Interviewer: The starting design is an antibody Fv against an anti-sigma factor antagonist.

Target: MTQGQLKIDDETTPEATILRITGEVDLATVDTLVAAVEGAVPKQGNLILDLTGVEFMDSAGVAAVNRCRRLATAAETRMSLRCRAGGPVAQLMGWTGLDSLIEIELVDGPAPA

Starting design: VH: QVQLQESGPGLVAPSQSLSITCTVSGFSLTDYFDNWVRQPPGKGLEWLGMIYGDRPGNYNSALKSRLSISKDNSKSQVFLKMNSLHTDDTARYYCARFLEQRKIYWGQGTTLTVSS VL: DIVLTQSPASLSASVGETVTITCRASGNIGDFLAWYQQKQGKSPQLLVYYTSNLADGVPSRFSGSGSGTQYSLKINSLQPDDFGSYYCQHLFGNTWTFGGGTKLEIK

Modelled complex:
């Protein structure tokens, strides 16, 4: 069965490893996200989870982001998030308070009317 | 001005069905996490469920067989439907909308009485 | 399914006193716990999120603490405006669970 629920592309630069995540982060896809982060640590430097392409996240997704934070901390890798302003990830990170533990860059989304 | 306003039937007999509408205004047209919460008289808050965009709702497990949450973005409305009403379903029903930065907007709530 | 058990169910205290309300979770909630205040006839208002962070505009006489399954809300130097009901709440993704509430009466 093929589902386009989650796609992860990586890019490594001298300044950071960037994991670009698109689709949905939920119970069916969170293991893929965590595995990608495990593969990106323990690289020296910065890890950016670019979640701007994430269209939906549920409770499993929030737990997975927190687990990724703990993995990066244990590997002494600085991890930050990038997410769409007003998007589902930004809403949940603010509501759960994970935005007090992880540096988050909000990027422009479609302007509201 | 940002507002959420619940409207419903007020009084319903047992075994019938409930439909409550939350009308929202002053928000952008993007998707939000929208919630229903109820409070029986003199009692605490009980979360009923939530919906995001056009996805299936997520519901309180004890009530999920009787609940349905849907929305119509063209009318800026979120709907709560509940079947097989009992007198224990008597409560004030609130809708609430999550925004980023921990902001939650609550309606004033609407009272439902389930009585013969 | 997480169950939140608050204690006490009701509490009377005088202006100027310090009170503590507790919330116990049926399993580890990873510090994803919030506190709400509800004044009579009003919608609930957020006080504390992620265990110990104060929401915007909340006076510093409120504080939250805890970890794992045990959490507390402390209110120093009670003011008349503090009476009402207090709820702990767990939100983790799409699940929103409230404690049974604590009614705080001033006097």
């Amino acid at each position: 069965m093929t589902q386009g629920q989650l796609k992860i592309d990586d890019e490594t630069t001298p300044e950071a490893t960037i994991l670009r995540i698109t689709g949905e982060v939920d119970l069916a896809t969170v293991d893929t996200l965590v595995a990608a982060v495990e593969g990106a640590v323990p690289k020296q430097g910065n890890l950016i989870l670019d979640l701007t392409g994430v269209e939906f996240m549920d409770s499993a997704g929030v737990a997975a982001v927190n687990r990724c934070r703990r993995l990066a901390t244990a590997a002494e890798t600085r991890m930050s998030l990038r997410c769409r302003a007003g998007g589902p990830v930004a809403q949940l990170m603010g509501w759960t308070g994970l935005d007090s533990l992880i540096e988050i860059e909000l990027v422009d989304g479609p302007a509201p009317a | 001005q940002v507002q959420l306003q619940e409207s419903g039937p007020g009084l319903v007999a047992p075994s019938q069905s409930l439909s409550i509408t939350c009308t929202v205004s002053g928000f952008s047209l993007t998707d939000y996490f929208d919630n229903w919460v109820r409070q029986p008289p003199g009692k605490g808050l009980e979360w009923l469920g939530m919906i995001y965009g056009d996805r299936p709702g997520n519901y309180n497990s004890a009530l999920k067989s009787r609940l349905s949450i849907s929305k119509d973005n063209s009318k800026s409305q979120v709907f709560l439907k509940m079947n097989s009403l009992h007198t224990d379903d008597t409560a004030r029903y609130y809708c609430a909308r999550f925004l980023e930065q921990r902001k939650i907007y609550w309606g004033q709530g609407t009272t439902l009485t389930v009585s013969s | 399914d997480i169950v939140l058990t608050q204690s006490p169910a009701s509490l009377s205290a005088s202006v100027g006193e310090t009170v503590t309300i507790t919330c116990r979770a049926s399993g580890n909630i990873g510090d994803f716990l919030a506190w709400y205040q509800q004044k009579q006839g009003k919608s609930p208002q957020l006080l504390v999120y992620y265990t110990s962070n104060l929401a915007d505009g909340v006076p510093s006489r409120f504080s939250g603490s805890g970890s794992g399954t045990q959490y507390s809300l402390k209110i120093n130097s009670l003011q008349p405006d503090d009476f009402g009901s207090y709820y702990c709440q767990h939100l983790f993704g799409n699940t929103w669970t409230f404690g049974g509430g604590t009614k705080l009466e001033i006097k």

How does it sit?

Designer: All structures and binding outcomes here come from computation, not measurement. Numbering is sequential along each chain; HC and LC mark the antibody's heavy and light chains, and unprefixed residues are the target's.

HC F98, HC I104 and LC L91 gather around W95, while HC F33 lies against P88, Q91 and L92. LC F32 covers T96 and L98. Salt bridges join HC R55 to E24 and HC R102 to D99. This design is our initial reference.

Interviewer: Is predicted binding stronger or weaker with HC R55W/HC R102Y/LC Y50F?

Designer: Much weaker, by prediction. Both arginines' salt bridges are forfeited, a plausible cause, but no reliable pose emerges to show what replaces them.

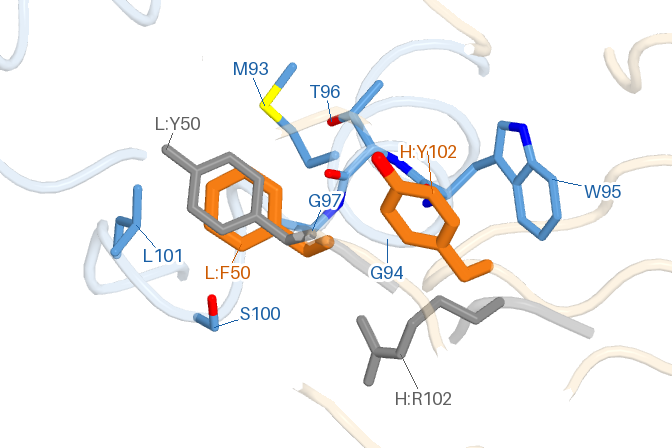
HC R102Y/LC Y50F overlaid on the earlier pose near G94, W95 and G97, with old side chains gray, new ones orange and target residues blue. These views use one predicted model apiece and draw its polar contacts as dashes; a bond that most other predictions lack is treated as absent in the text.

Interviewer: Is LC F32H expected to make a stronger or weaker binder?

Designer: A far weaker one in the model, with no dependable placement. Smaller, more polar histidine probably substitutes poorly for phenylalanine against T96 and L98.

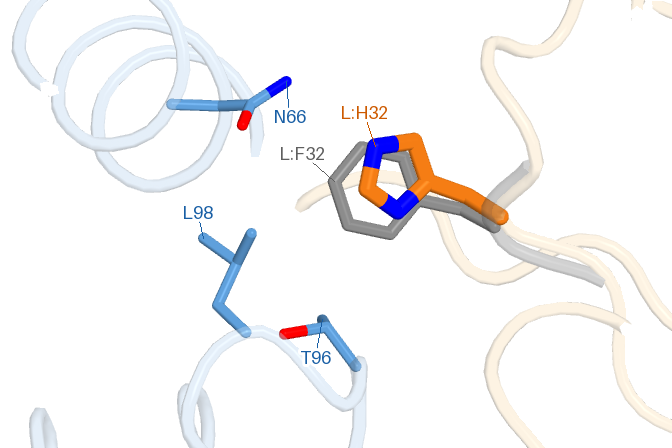
LC F32H overlaid on the earlier pose near N66, T96 and L98.

Interviewer: How should HC F33M/LC F32W affect complex formation?

Designer: It is predicted to be strongly disfavored. The ring against P88 and L92 becomes a flexible chain, and the ring against T96 grows. The new pose is uncertain, and either mutation could be responsible.

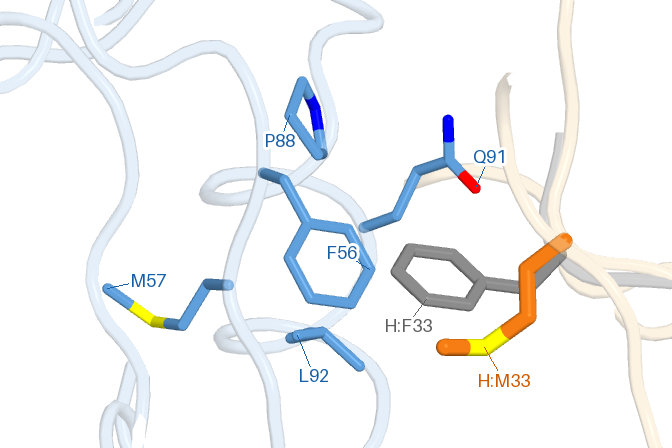
HC F33M overlaid on the earlier pose near P88, Q91 and L92.

Interviewer: What's the binding outcome of LC G30D?

Designer: A predicted improvement, making this the reference. Glycine in the first LC loop has no steady contact, whereas aspartate forms a salt bridge with R70. That charge pairing probably helps, though contacts also shift elsewhere: HC R55 gains D26, and LC N53 loses S100.

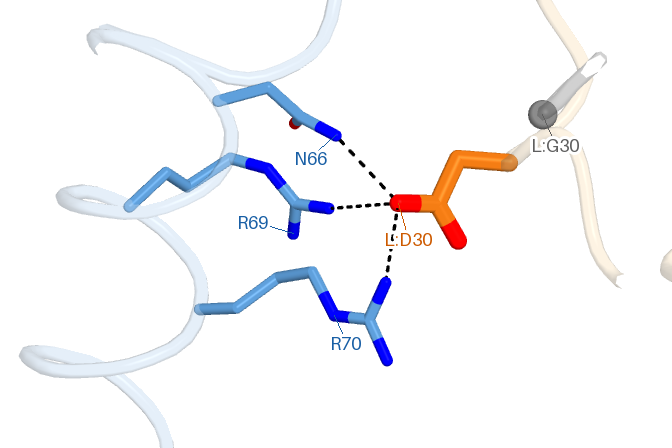
LC G30D beside N66, R69 and R70.

Interviewer: What is expected of HC Y32N/LC D30N/LC F32L?

Designer: Greatly diminished binding is expected. Neutral LC N30 loses the R70 salt bridge, and LC L32 trades N66 and L98 for A63. Either may hurt. HC position 32 only grazes Q91 before and after.

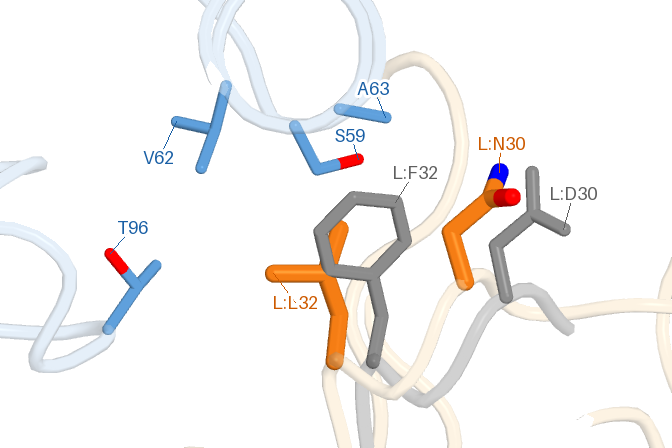
LC D30N/LC F32L near V62, A63 and T96, with the old binder overlaid on the new pose.

Interviewer: Is weaker binding predicted for HC L99D/LC Y50M/LC W96Y?

Designer: No, better binding is expected, and all three mutations carry forward. LC Y96 keeps S59 and adds W95, LC M50 exchanges L101 for L98, and HC D99 merely brushes Q91. A closer hydrophobic fit is plausible, but no mutation earns individual credit.

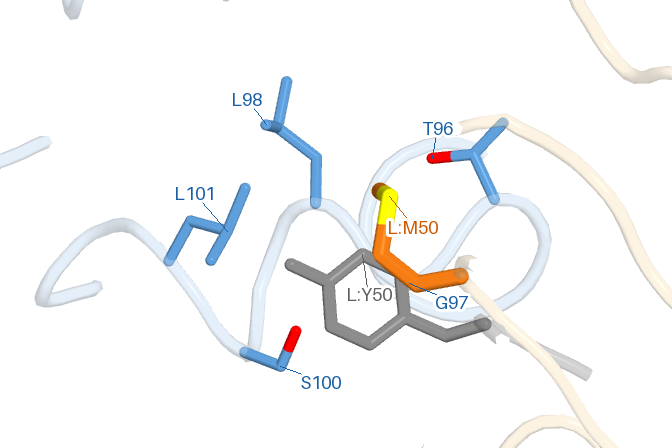
LC Y50M beside G97, L98 and L101.

Interviewer: Stronger or weaker for LC D30G/LC M50Y/LC L91A?

Designer: Much weaker, the model says. The reversions remove the R70 salt bridge and the methionine's L98 contact, while alanine in the third LC loop scarcely reaches W95 and T96, where leucine rests.

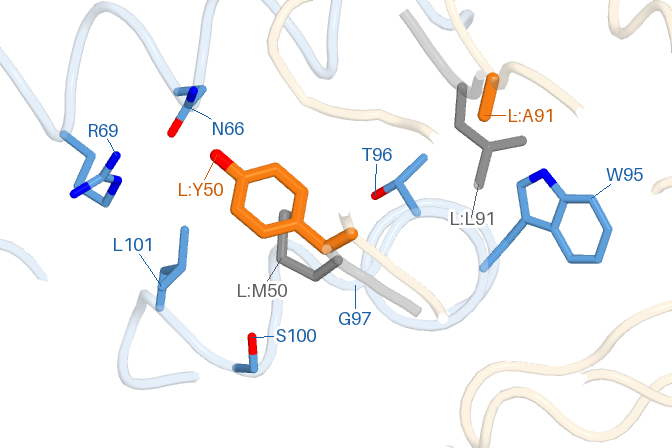
LC M50Y/LC L91A near W95, T96, G97 and L101.

Interviewer: Is the HC F33Y/HC N35V variant modelled as a stronger or weaker binder?

Designer: It is predicted to be a stronger one, and it becomes the reference. Tyrosine in the first HC loop keeps the ring against P88, Q91 and L92 and adds a hydrogen bond to the M57 backbone. HC position 35 only skims W95 either way. The hydroxyl is a tempting explanation, but its effect is not isolated.

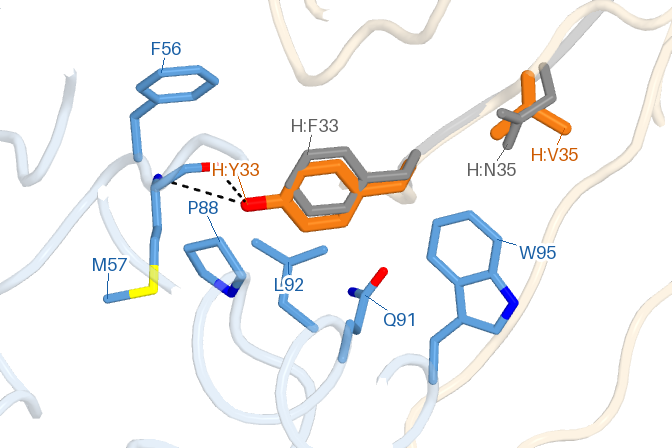
HC F33Y/HC N35V near M57, P88, Q91, L92 and W95.

Interviewer: Predict complex formation with HC F98L/HC E100L/LC M50Y.

Designer: It is predicted to be disfavored. In the third HC loop, HC L98 keeps W95 but loses Q91 and L92. HC L100 touches G86 but lacks glutamate's hydrogen bond to its backbone. LC Y50 retains only L101.

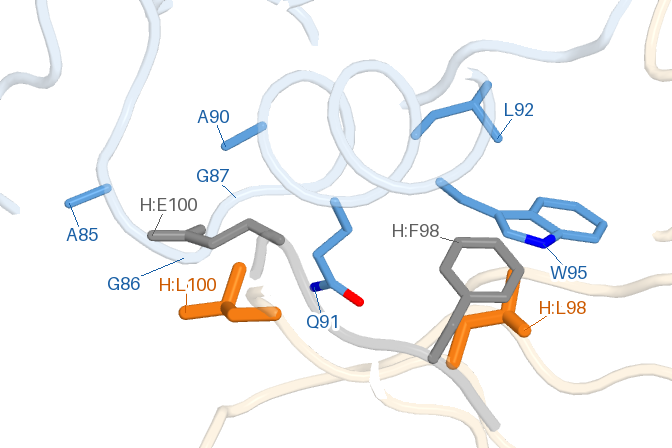
HC F98L/HC E100L near G86, Q91, L92 and W95.

Interviewer: What does HC Y33V do to binding?

Designer: It brings a computed reduction. Valine still meets P88 and L92 and keeps the backbone hydrogen bond to Q91, but loses the M57 bond and the packing against Q91. With these neighbors, tyrosine's reach seems useful.

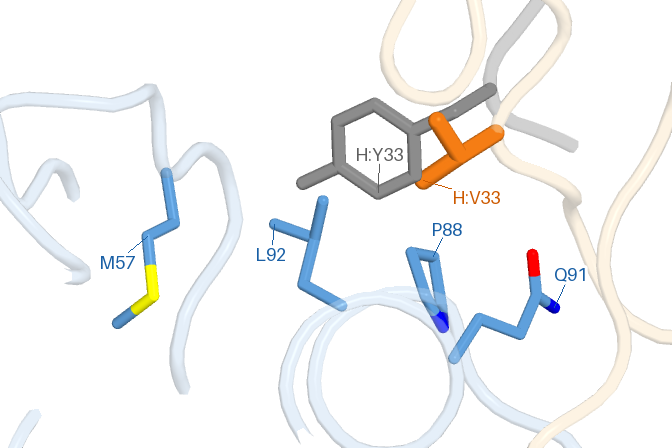
HC Y33V beside M57, P88, Q91 and L92.

Interviewer: What do you expect from HC Y52M?

Designer: Roughly unchanged binding is expected, so the reference stays. Methionine lies against F56 and P88 as tyrosine does, suggesting that nonpolar bulk suffices at this spot in the second HC loop.

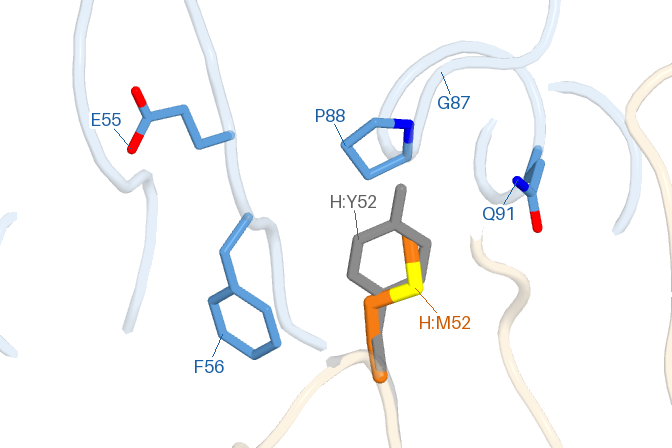
HC Y52M beside F56 and P88.

Interviewer: Is LC L91I/LC G93A/LC Y96R expected to bind less well than the reference?

Designer: Yes, weaker binding is predicted. LC I91 loses W95, and the backbone hydrogen bond at LC position 93 moves from S59 to A60. LC R96 hydrogen-bonds to S59 but puts a charge beside W95, possibly at a cost. HC F98 also loses Q91 and L92.

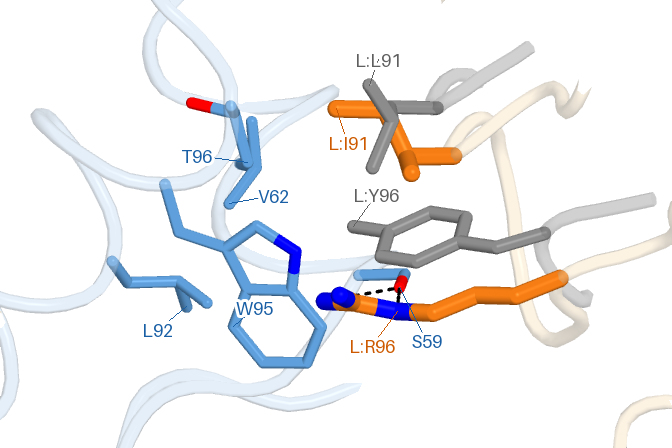
LC L91I/LC Y96R near S59, W95 and T96.

Interviewer: Which word fits HC F98R/LC D30G/LC M50Y, stronger or weaker?

Designer: Weaker, by a large predicted margin. HC R98 keeps W95 without phenylalanine's Q91 and L92 contacts. LC G30 gives up the N66 hydrogen bond and R70 salt bridge, and LC Y50 loses G97 and L98. These losses may add up.

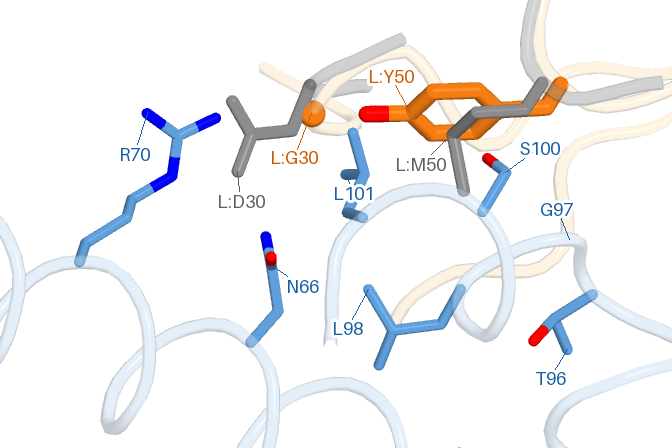
LC D30G/LC M50Y near N66, R70, L98 and L101.

Interviewer: Is HC M50T predicted to be a stronger binder than the reference, or a weaker one?

Designer: A weaker one in the model. Methionine only brushes L92 and W95; threonine settles against W95, while HC W47 loses that contact and HC L29 loses G86. These mixed shifts don't clearly explain the result.

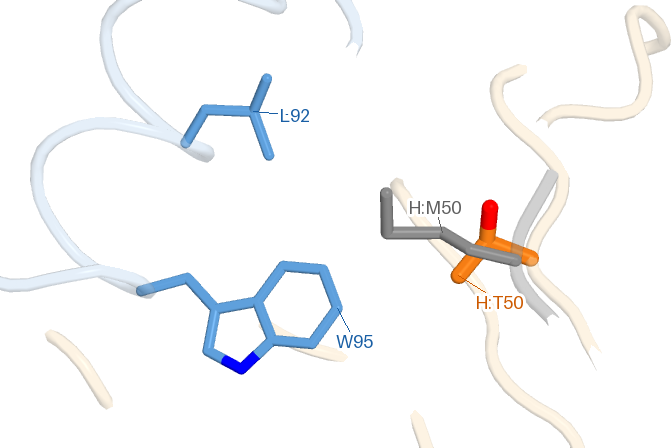
HC M50T beside L92 and W95.

Interviewer: How does complex formation fare with HC D54T/LC M50Y?

Designer: The prediction disfavors it. HC position 54 has no steady contact either way, while LC Y50 loses L98. Tyrosine misses L98 in the earlier poses too, suggesting methionine fits better, though removing the HC charge could also matter.

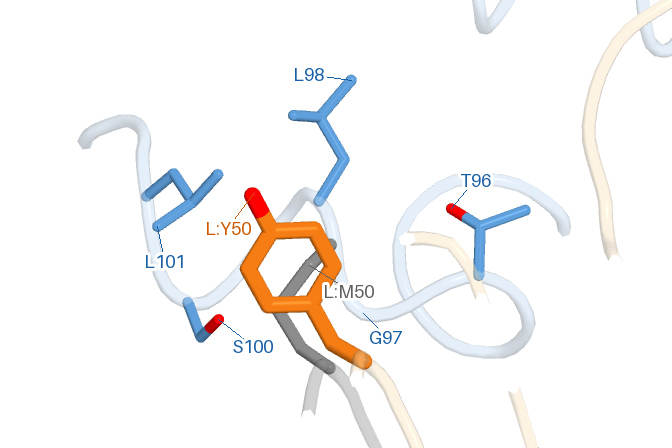
LC M50Y beside G97, L98 and L101.

Interviewer: What's the outcome of HC Y52R/HC I104L/LC D30L?

Designer: A large predicted reduction in binding, without a trustworthy pose. Placing a charge by F56 and P88 may hurt, as may removing R70's partner. HC I104 has little contact to lose in the reference.

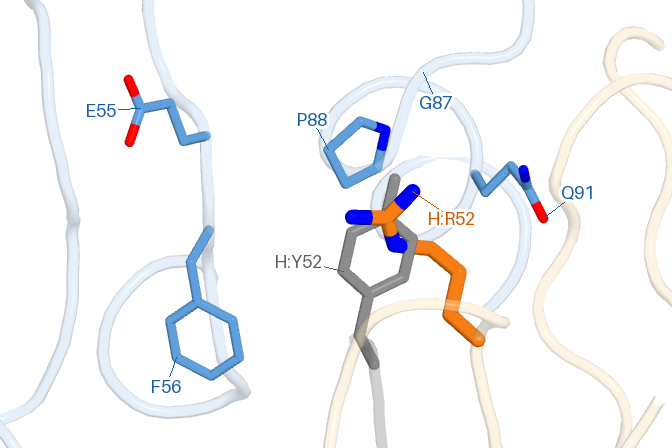
HC Y52R overlaid on the earlier pose near F56 and P88.

Interviewer: What is the expectation for HC D31Y/HC Y33N?

Designer: About the same predicted binding, so neither mutation is kept. HC N33 loses the M57 bond and the ring's packing, but HC Y31 picks up P88, and HC Y52 shifts onto D58 and L92. Neighboring rings may compensate.

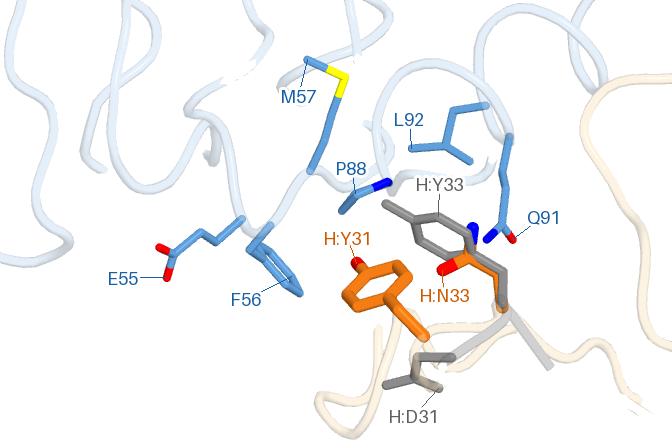
HC D31Y/HC Y33N near M57, P88, Q91 and L92.

Interviewer: Which design is best overall?

Designer: HC F33Y/HC N35V/HC L99D/LC G30D/LC Y50M/LC W96Y. It is predicted to bind far better than the start, with a confidently modelled interface.

Final design: VH: QVQLQESGPGLVAPSQSLSITCTVSGFSLTDYYDVWVRQPPGKGLEWLGMIYGDRPGNYNSALKSRLSISKDNSKSQVFLKMNSLHTDDTARYYCARFDEQRKIYWGQGTTLTVSS VL: DIVLTQSPASLSASVGETVTITCRASGNIDDFLAWYQQKQGKSPQLLVYMTSNLADGVPSRFSGSGSGTQYSLKINSLQPDDFGSYYCQHLFGNTYTFGGGTKLEIK

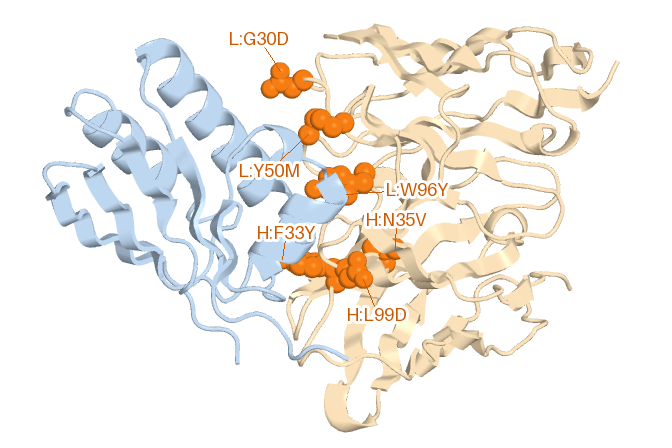
The whole final complex, with the target pale blue, the binder pale orange and side chains that differ from the start as orange spheres.

Interviewer: What does this target want from a binder?

Designer: The predictions favor hydrophobic cover from P88 to L101. That means HC F98, LC L91 and LC Y96 around W95, phenylalanine at LC 32 against T96 and L98, and flexible methionine at LC 50. HC Y33 combines ring packing with a bond to the M57 backbone, though nearby aromatics may stand in for it. HC 52 accepts tyrosine or methionine.

Around that patch, they favor complementary charges: LC D30 for R70, supported by a single mutation, along with HC R55 for E24 and D26 and HC R102 for D99.

They argue directly against LC F32H, HC Y33V and HC M50T. Less certainly, because those mutations come in groups, they also discourage removing the salt bridges, restoring tyrosine at LC 50, and shrinking or charging the side chains that enclose W95.